Substitutions in a minibinder against a thioesterase superfamily protein

The target is a thioesterase superfamily protein from Alphaproteobacteria.

Target sequence: MTLDEANEVLRERFAPWIQDLRLAIEAIHDGRVRMRLPNSPHIARTGGMICGQALMATADTAMVFAVASRFGGFREMATVTQNTSFLRAARAGDLIAEIRILKAGRTLVFGEATMTVEGEDEPAAHATMTYAIAPAKA

Starting binder sequence: SEEEEEEEIEKRVDELFESIEDTDDELEKVAIEMMKRRAKIMIRNKEYREENNMSDEDIVKFVYEELKPQFQKDIKLYKEEKKNQ

Here is the predicted structure of the unmutated complex.
């Protein structure tokens, strides 16, 4: 899957409110995704921080593409578990989510996301994720 | 140096997790890897630690107790689906 193909799907195939996040994939290969969440007023809460819902949605969306890149195409999938810790306020820049798959079985995938404001050294949030995927057709 | 500090944190996290859980199971090792990454991020965050009054040991225990039950459920699901194939 090319970067351009992935970004076209991201722009067109997700729920309208996910499209409104204006997420951009900056790198995608073999279960790893770098995704940008632009910092904009419509996702800021009081105090100018990116809201936690946008961070969680970014991680969840990016995992879809990480799975697709590992399996050579999109699969029907459902989130089983996402556990996110919010460790630092996400202000003053775009959020960069780095996703990687740690284990991919036939029907279950384990991954993580590290979410860092661009230009900062320490992550604002970390997520662990487990997704169920449809088996490949024989 | 920053690199020496990161190595010290990694060693300390490794040691603390080894004292809590030792496993040969591949999926449990993956879960521990994710827990270690979470713990390292929290340990490096001095503000978070001071605001919550947490030692390195407190952080490791907190991460383990928070995440281990979730991983146990997901690992069981994985093994049951593999068994049914």

All structures and outcomes here come from computed predictions, not from measurements.

Is the binder mutant R37K+R44P+E66G predicted to improve on the starting design?

Result: No, it is a step backward. In the binder's helix 2, K37 keeps arginine's salt bridge to target E112, but P44 gives up the one to target E122. In helix 4, G66 loses only a glancing contact with target N83. Proline and glycine both tend to destabilize helices, which may add to the cost of the lost bridge.

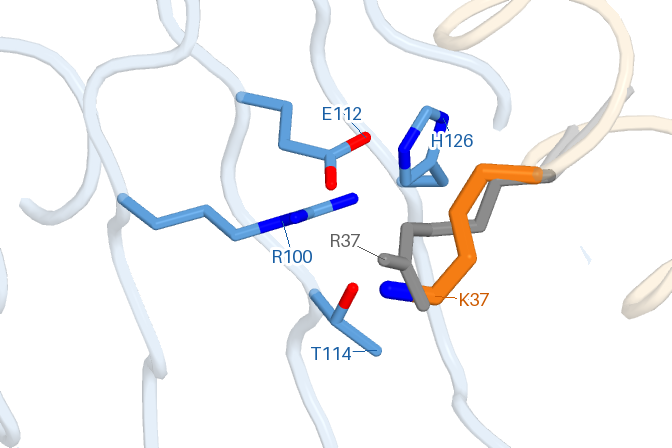
R37K near target R100, E112 and H126, with the old side chain gray, the new one orange and target residues blue. These views use one predicted model apiece and draw its polar contacts as dashes; the discussion ignores those that don't recur across predictions.

True or false: with L27Y+E33A+Q70N, the binder is predicted to bind less well than the starting design.

Result: True. Y27 still lies against target K103 but leaves F110, and A33 cannot form glutamate's salt bridge to target R100. N70, a carbon shorter than glutamine, no longer reaches target N83. A new hydrogen bond from binder K73 to target T81 apparently does not make up for these losses.

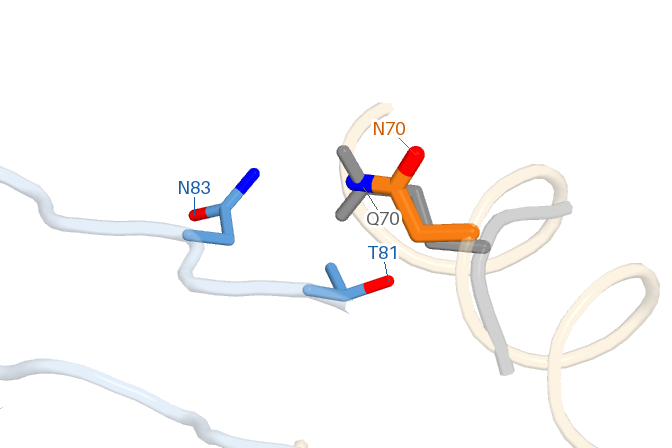
Q70N beside target T81 and N83.

Consider R38T+E65K+D74E. Does it raise, lower or preserve predicted binding?

Result: It lowers it sharply, and the binder can no longer be placed reliably. Binder R38 had hydrogen-bonded to target N83, S85 and H126, and binder D74 to target T81 and T130, while position 65 had no lasting contact. Disturbing both polar anchors at once is a plausible cause.

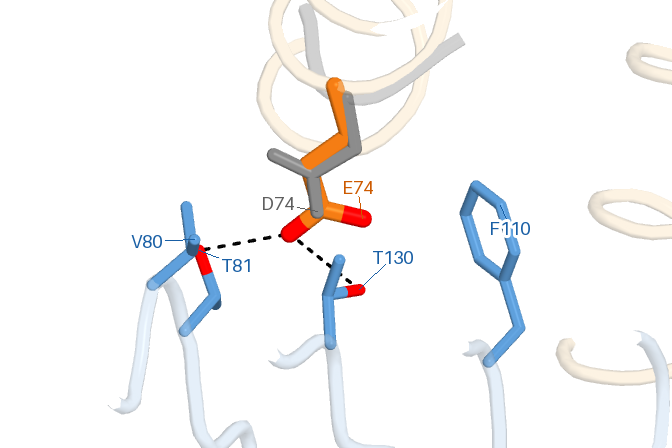
D74E with target V80, T81, F110 and T130.

Is E33W+D74Q+E81N expected to be an improvement on the starting design?

Result: No, it is a large step backward, with no dependable binding arrangement. The original side chains were all acidic: binder E33 paired with target R100, D74 hydrogen-bonded to target T81 and T130, and E81 to target T107. The mutant removes those charges together, so their individual importance is unclear.

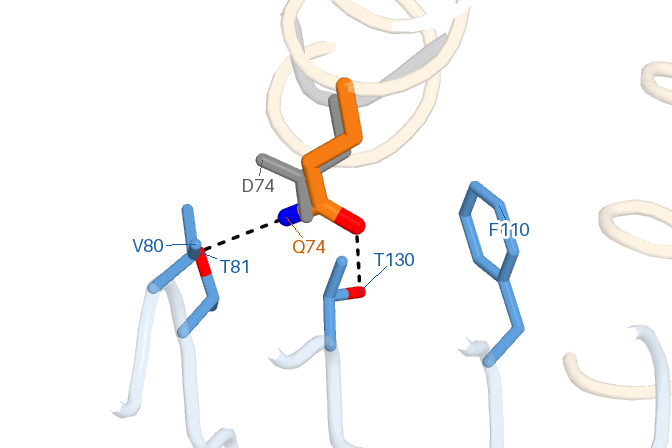
D74Q with target V80, T81, F110 and T130.

True or false: D74E alone weakens predicted binding relative to the starting design.

Result: True. Glutamate keeps the hydrogen bonds to target T81 and T130 and the contact with F110. Elsewhere, binder E26 loses its salt bridge to target K103, and binder Q70 its packing against target N83. The extra carbon may force the binder to shift. The drop is smaller than with R38T+E65K+D74E, suggesting that the other substitutions mattered there.

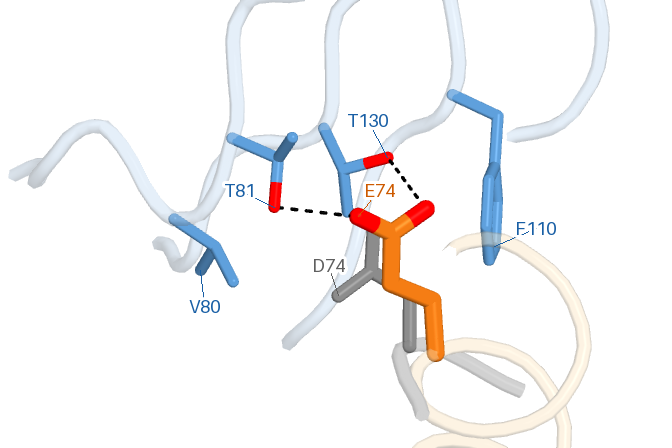
D74E on its own, near target T81, F110 and T130.

Consider E33D+L67Q+F71Q. Does modelled binding rise, fall or hold?

Result: It falls. The shorter D33 no longer reaches target R100. In helix 4, Q67 stays against target N83 and adds a hydrogen bond to T128, but Q71 loses the phenylalanine's contact with T128. Binder R38 also loses its bond to the target's N83 backbone. Making two hydrophobic positions polar may loosen the fit.

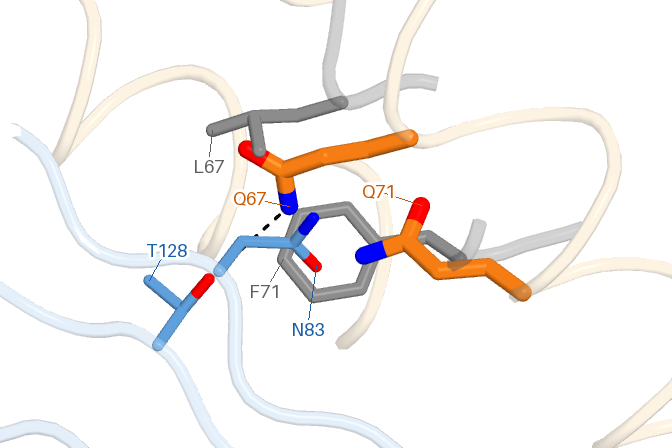
L67Q and F71Q near target N83 and T128.

Would E33F be a predicted improvement on the starting design?

Result: No, the two are roughly equal. The salt bridge to target R100 disappears, and the ring rests against target R100 and L102 instead. Nonpolar contact seems able to stand in for the charge pair here. The starting design remains the best design so far.

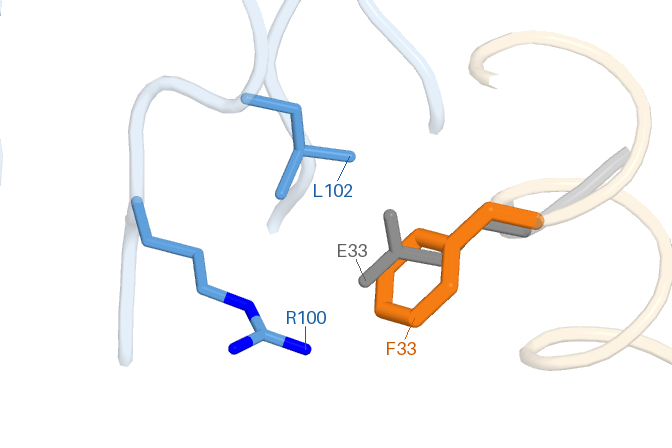
E33F beside target R100 and L102.

True or false: E33Q+D74Y+E81S is predicted to bind less well than the best design so far.

Result: True, and by a wide margin, with the binder's placement left uncertain. Neutral residues replace the acids that met target R100, T81, T130 and T107. Since position 33 can do without its charge, a bulky tyrosine in the small D74 site is a likelier culprit, though it is not tested alone.

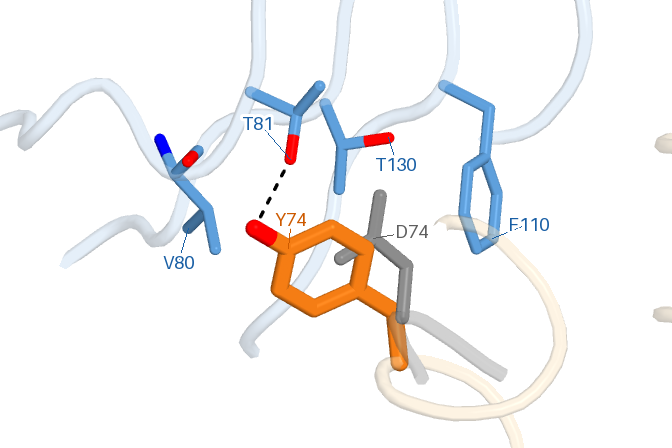
D74Y with target V80, T81, F110 and T130.

Consider M34L+I41H+R44T, all in helix 2. Does it raise, lower or preserve computed binding?

Result: It raises it. L34 keeps methionine's contacts with target L102 and T128 and trades F110 for E112. H41 stays against target P123 and H126 but leaves L87, and T44 gives up the salt bridge to target E122. Binder E33 and L77 gain packing against target L102 and L108, respectively, so the helices may sit better overall. No one substitution can be credited, and all three carry forward.

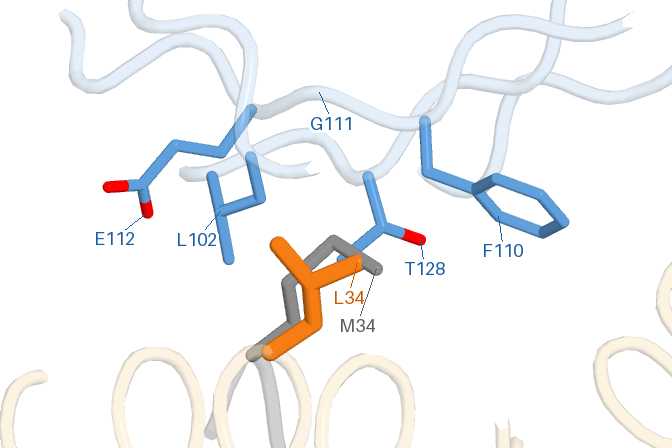
M34L among target L102, F110, E112 and T128.

Is E51R predicted to improve on the best design so far?

Result: Yes. Glutamate at this helix 3 position had no persistent target contact, whereas arginine, a long hydrogen-bond donor, reaches the backbone of target F86 and L87. Binder N45 and K46 also gain hydrogen bonds to target P123 and E122, respectively, although binder Q70 loses its bond to target N83. Closer engagement of these target loops may explain the gain. E51R is kept.

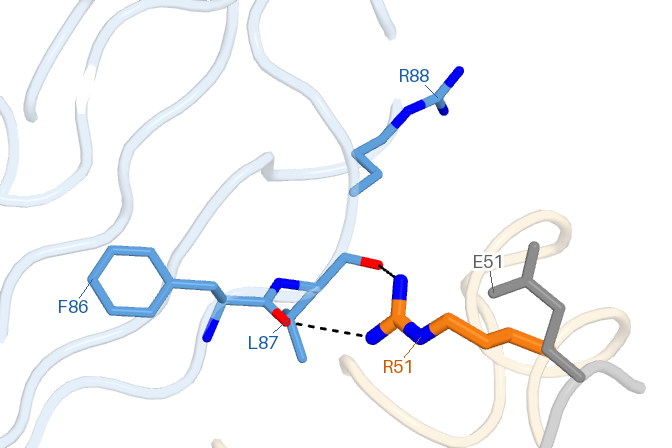
E51R near target F86, L87 and R88.

True or false: with R38T+T44K+E81L, modelled binding is weaker than in the best design so far.

Result: True, much weaker. Of arginine's network with target N83, S85 and H126, T38 keeps only a hydrogen bond to H126. K44 restores a salt bridge to target E122, and L81 touches target T107 as glutamate did. Threonine's short reach is the likeliest problem.

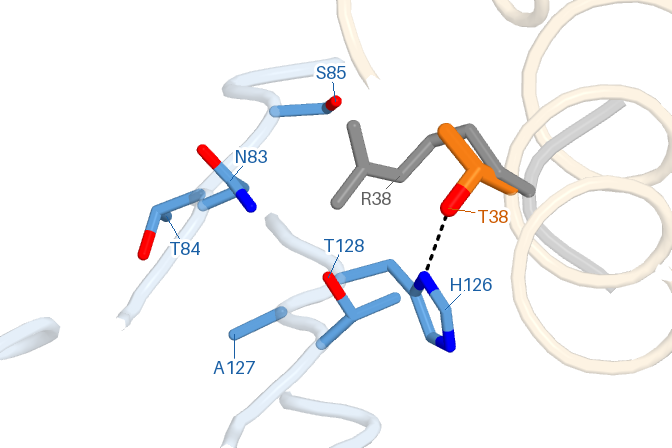
R38T facing target N83, S85 and H126.

Consider R37F+E81R+Q85R. Is binding expected to rise, fall or stay level?

Result: It falls steeply. F37 lies against target R100 and E112 but cannot form arginine's salt bridge to E112. R81 adds a hydrogen bond to the target's T107 backbone, while R85 replaces a hydrogen bond to target R106 with a nearby like charge. The lost bridge and new repulsion could both contribute.

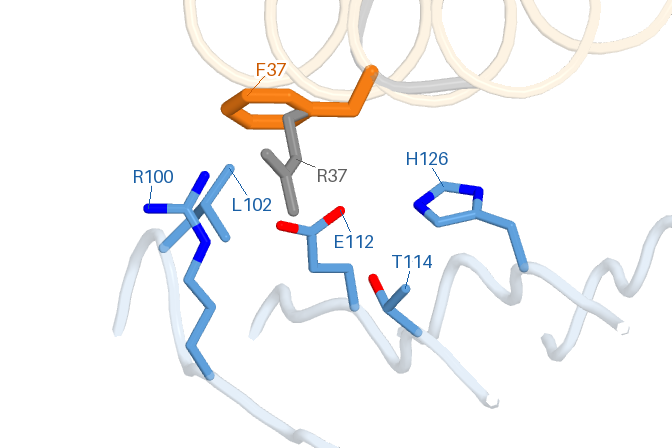
R37F near target R100, L102 and E112.

Does Y48F+E81L+K82E come out ahead of the best design so far in predicted binding?

Result: Yes, it is an improvement. F48 only grazes target L87, which tyrosine had packed against, and L81 stays on target T107. E82 forms a hydrogen bond to T107 where lysine had no regular contact, and binder Q70 regains its bond to target N83. An acid may suit the neighborhood of target R106, but its effect is not isolated. All three are kept.

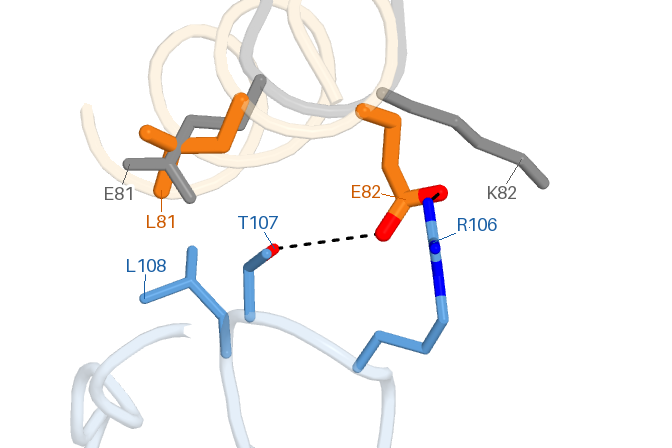
E81L and K82E beside target R106, T107 and L108.

True or false: D74S is expected to bind less well than the best design so far.

Result: True. Serine still touches target F110 and hydrogen-bonds to T130, but the bond to T81 is gone. As the longer glutamate also fared worse, this site seems to need both aspartate's length and its ability to bridge the two threonines.

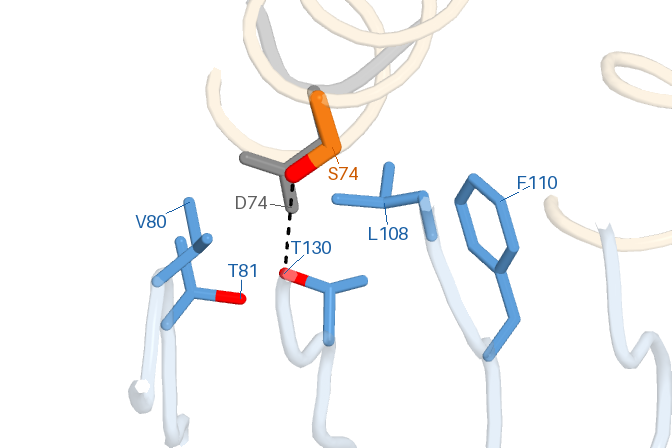
D74S near target T81, F110 and T130.

Consider L27V. Does it raise, lower or preserve predicted binding?

Result: It preserves it. This helix 2 position trades contact with target K103 for contact with F110, and binder E82 switches its hydrogen bond from target T107 to the R106 backbone. Either aliphatic side chain seems adequate, and L27 stays.

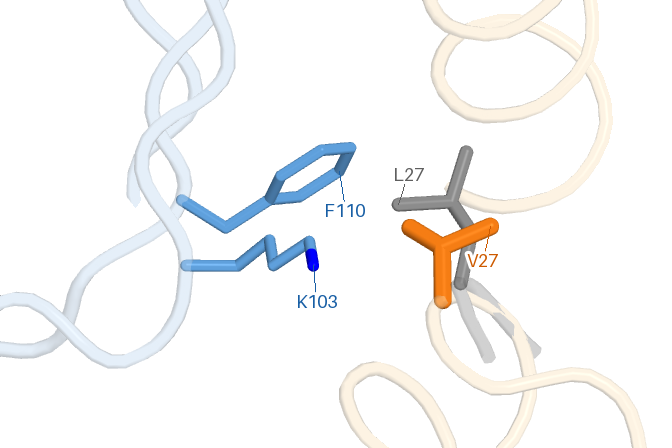
L27V beside target K103 and F110.

Is L27A+F62S+L67H a predicted improvement on the best design so far?

Result: No, it is far worse. A27 hardly reaches target K103, and binder E26 loses its salt bridge to that lysine. H67 adds a hydrogen bond to target N83 while binder Q70 loses one. Position 62 has no stable target contact in either form, so any harm from F62S may come through the binder's own fold.

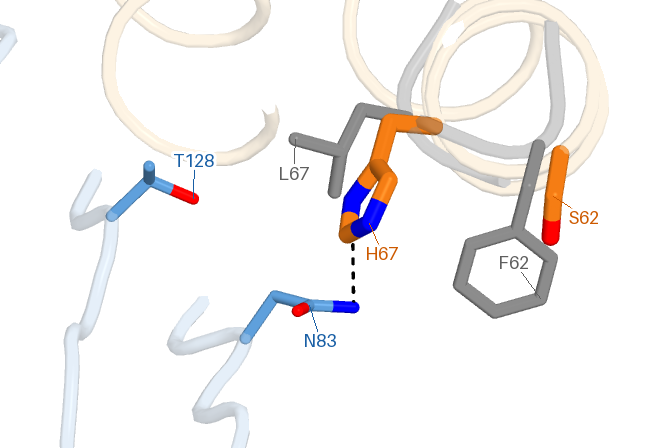
L67H and F62S, shown with target N83 and T128.

True or false: E2K+R38T+K46S has weaker computed binding than the best design so far.

Result: True. In helix 1, K2 turns a like-charge encounter with target D121 into a salt bridge, and S46 adds a hydrogen bond to target E122. T38, however, merely brushes target S85, H126 and T128, with none of arginine's hydrogen bonds. The peripheral gains apparently cannot replace that central network.

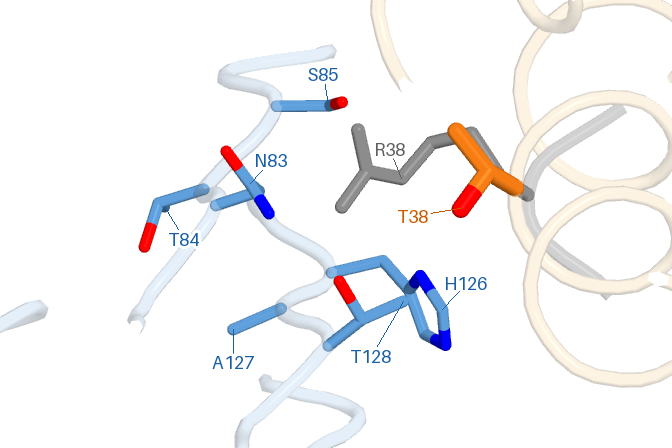
R38T with target N83, S85, H126 and T128.

Consider L34I+H41S+N45Y. Does modelled binding rise, fall or hold?

Result: It falls a long way. I34 loses leucine's contact with target T128, and the small S41 loses histidine's contact with target H126. Y45 reaches target R88 but gives up asparagine's hydrogen bond to the target's P123 backbone. Binder V30 and E33 also shed contacts, suggesting that helix 2 fits less snugly.

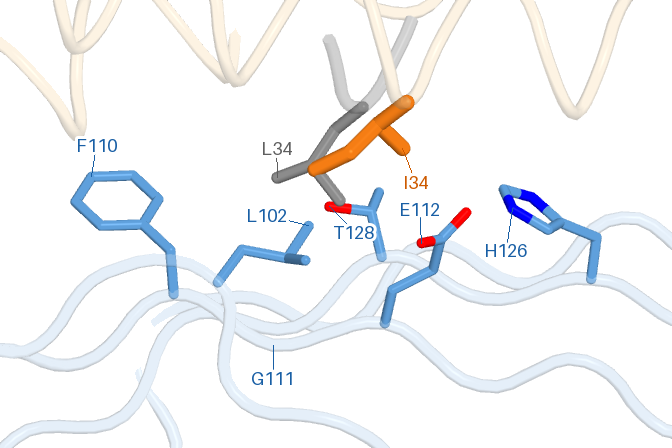
L34I among target L102, E112 and T128.

Is H41D+K46L+D74L predicted to improve on the best design so far?

Result: No, it is a large step backward, and no reliable bound structure emerges. Binder H41 had rested on target P123 and H126, and the K46 backbone had bonded to target E122. Leucine at 74 cannot hydrogen-bond to target T81 and T130, and D41 may be repelled by the acidic target loop, but the causes cannot be separated.

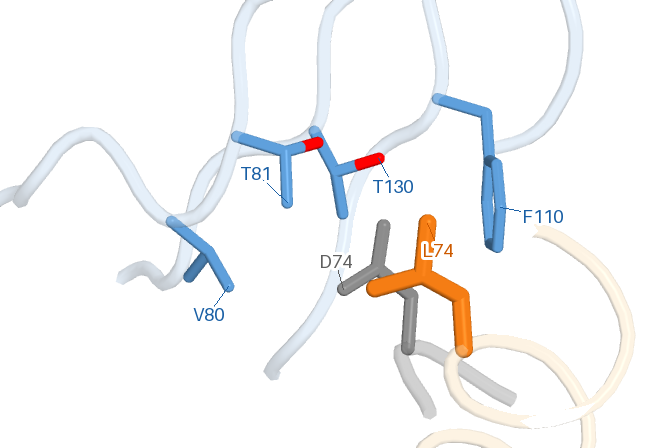
D74L with target V80, T81, F110 and T130.

The best design overall carries M34L+I41H+R44T+Y48F+E51R+E81L+K82E and is predicted to bind far better than the starting design, with a confidently modelled interface.

Final binder sequence: SEEEEEEEIEKRVDELFESIEDTDDELEKVAIELMKRRAKHMITNKEFRERNNMSDEDIVKFVYEELKPQFQKDIKLYKELEKNQ

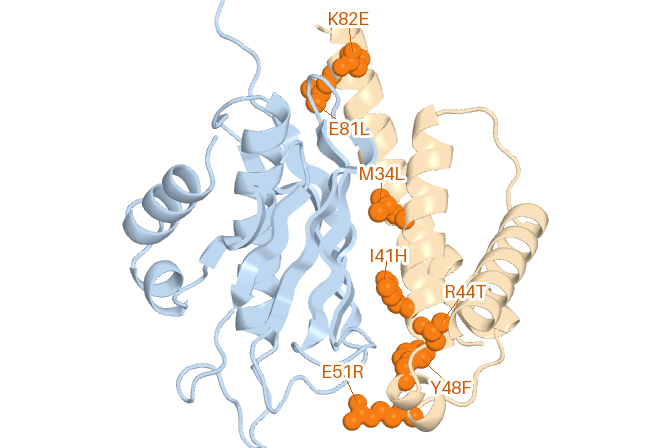
The final complex, with the target pale blue, the binder pale orange and side chains that differ from the start as orange spheres.

The predictions favor a binder that lays helices 2 and 4 across the target's strands and holds them with two polar anchors. Aspartate at binder 74 bridges target T81 and T130, and both single substitutions there do worse. Arginine at binder 38 reaches target N83, S85 and H126; every mutant with threonine there does worse, though each has other changes too.

Around these anchors, the favored binder has hydrophobic residues at 27, 30, 34, 71, 77 and 78, covering target L102, K103, L108, F110 and T128. Position 27 accepts leucine or valine, and 33 glutamate or phenylalanine. Binder E26 and R37 complement target K103 and E112. At the target's loops, the predictions favor H41 and N45 near P123, and L81 and E82 near T107, each retained as part of a combination. Arginine at binder 51 helps on its own, although its backbone bonds do not persist in the final model, where binder E47 pairs with target R88.

The predictions argue against resizing either anchor and, less directly, against positive charge near target R106, helix-breaking residues, and small or polar replacements for the binder's hydrophobic side chains.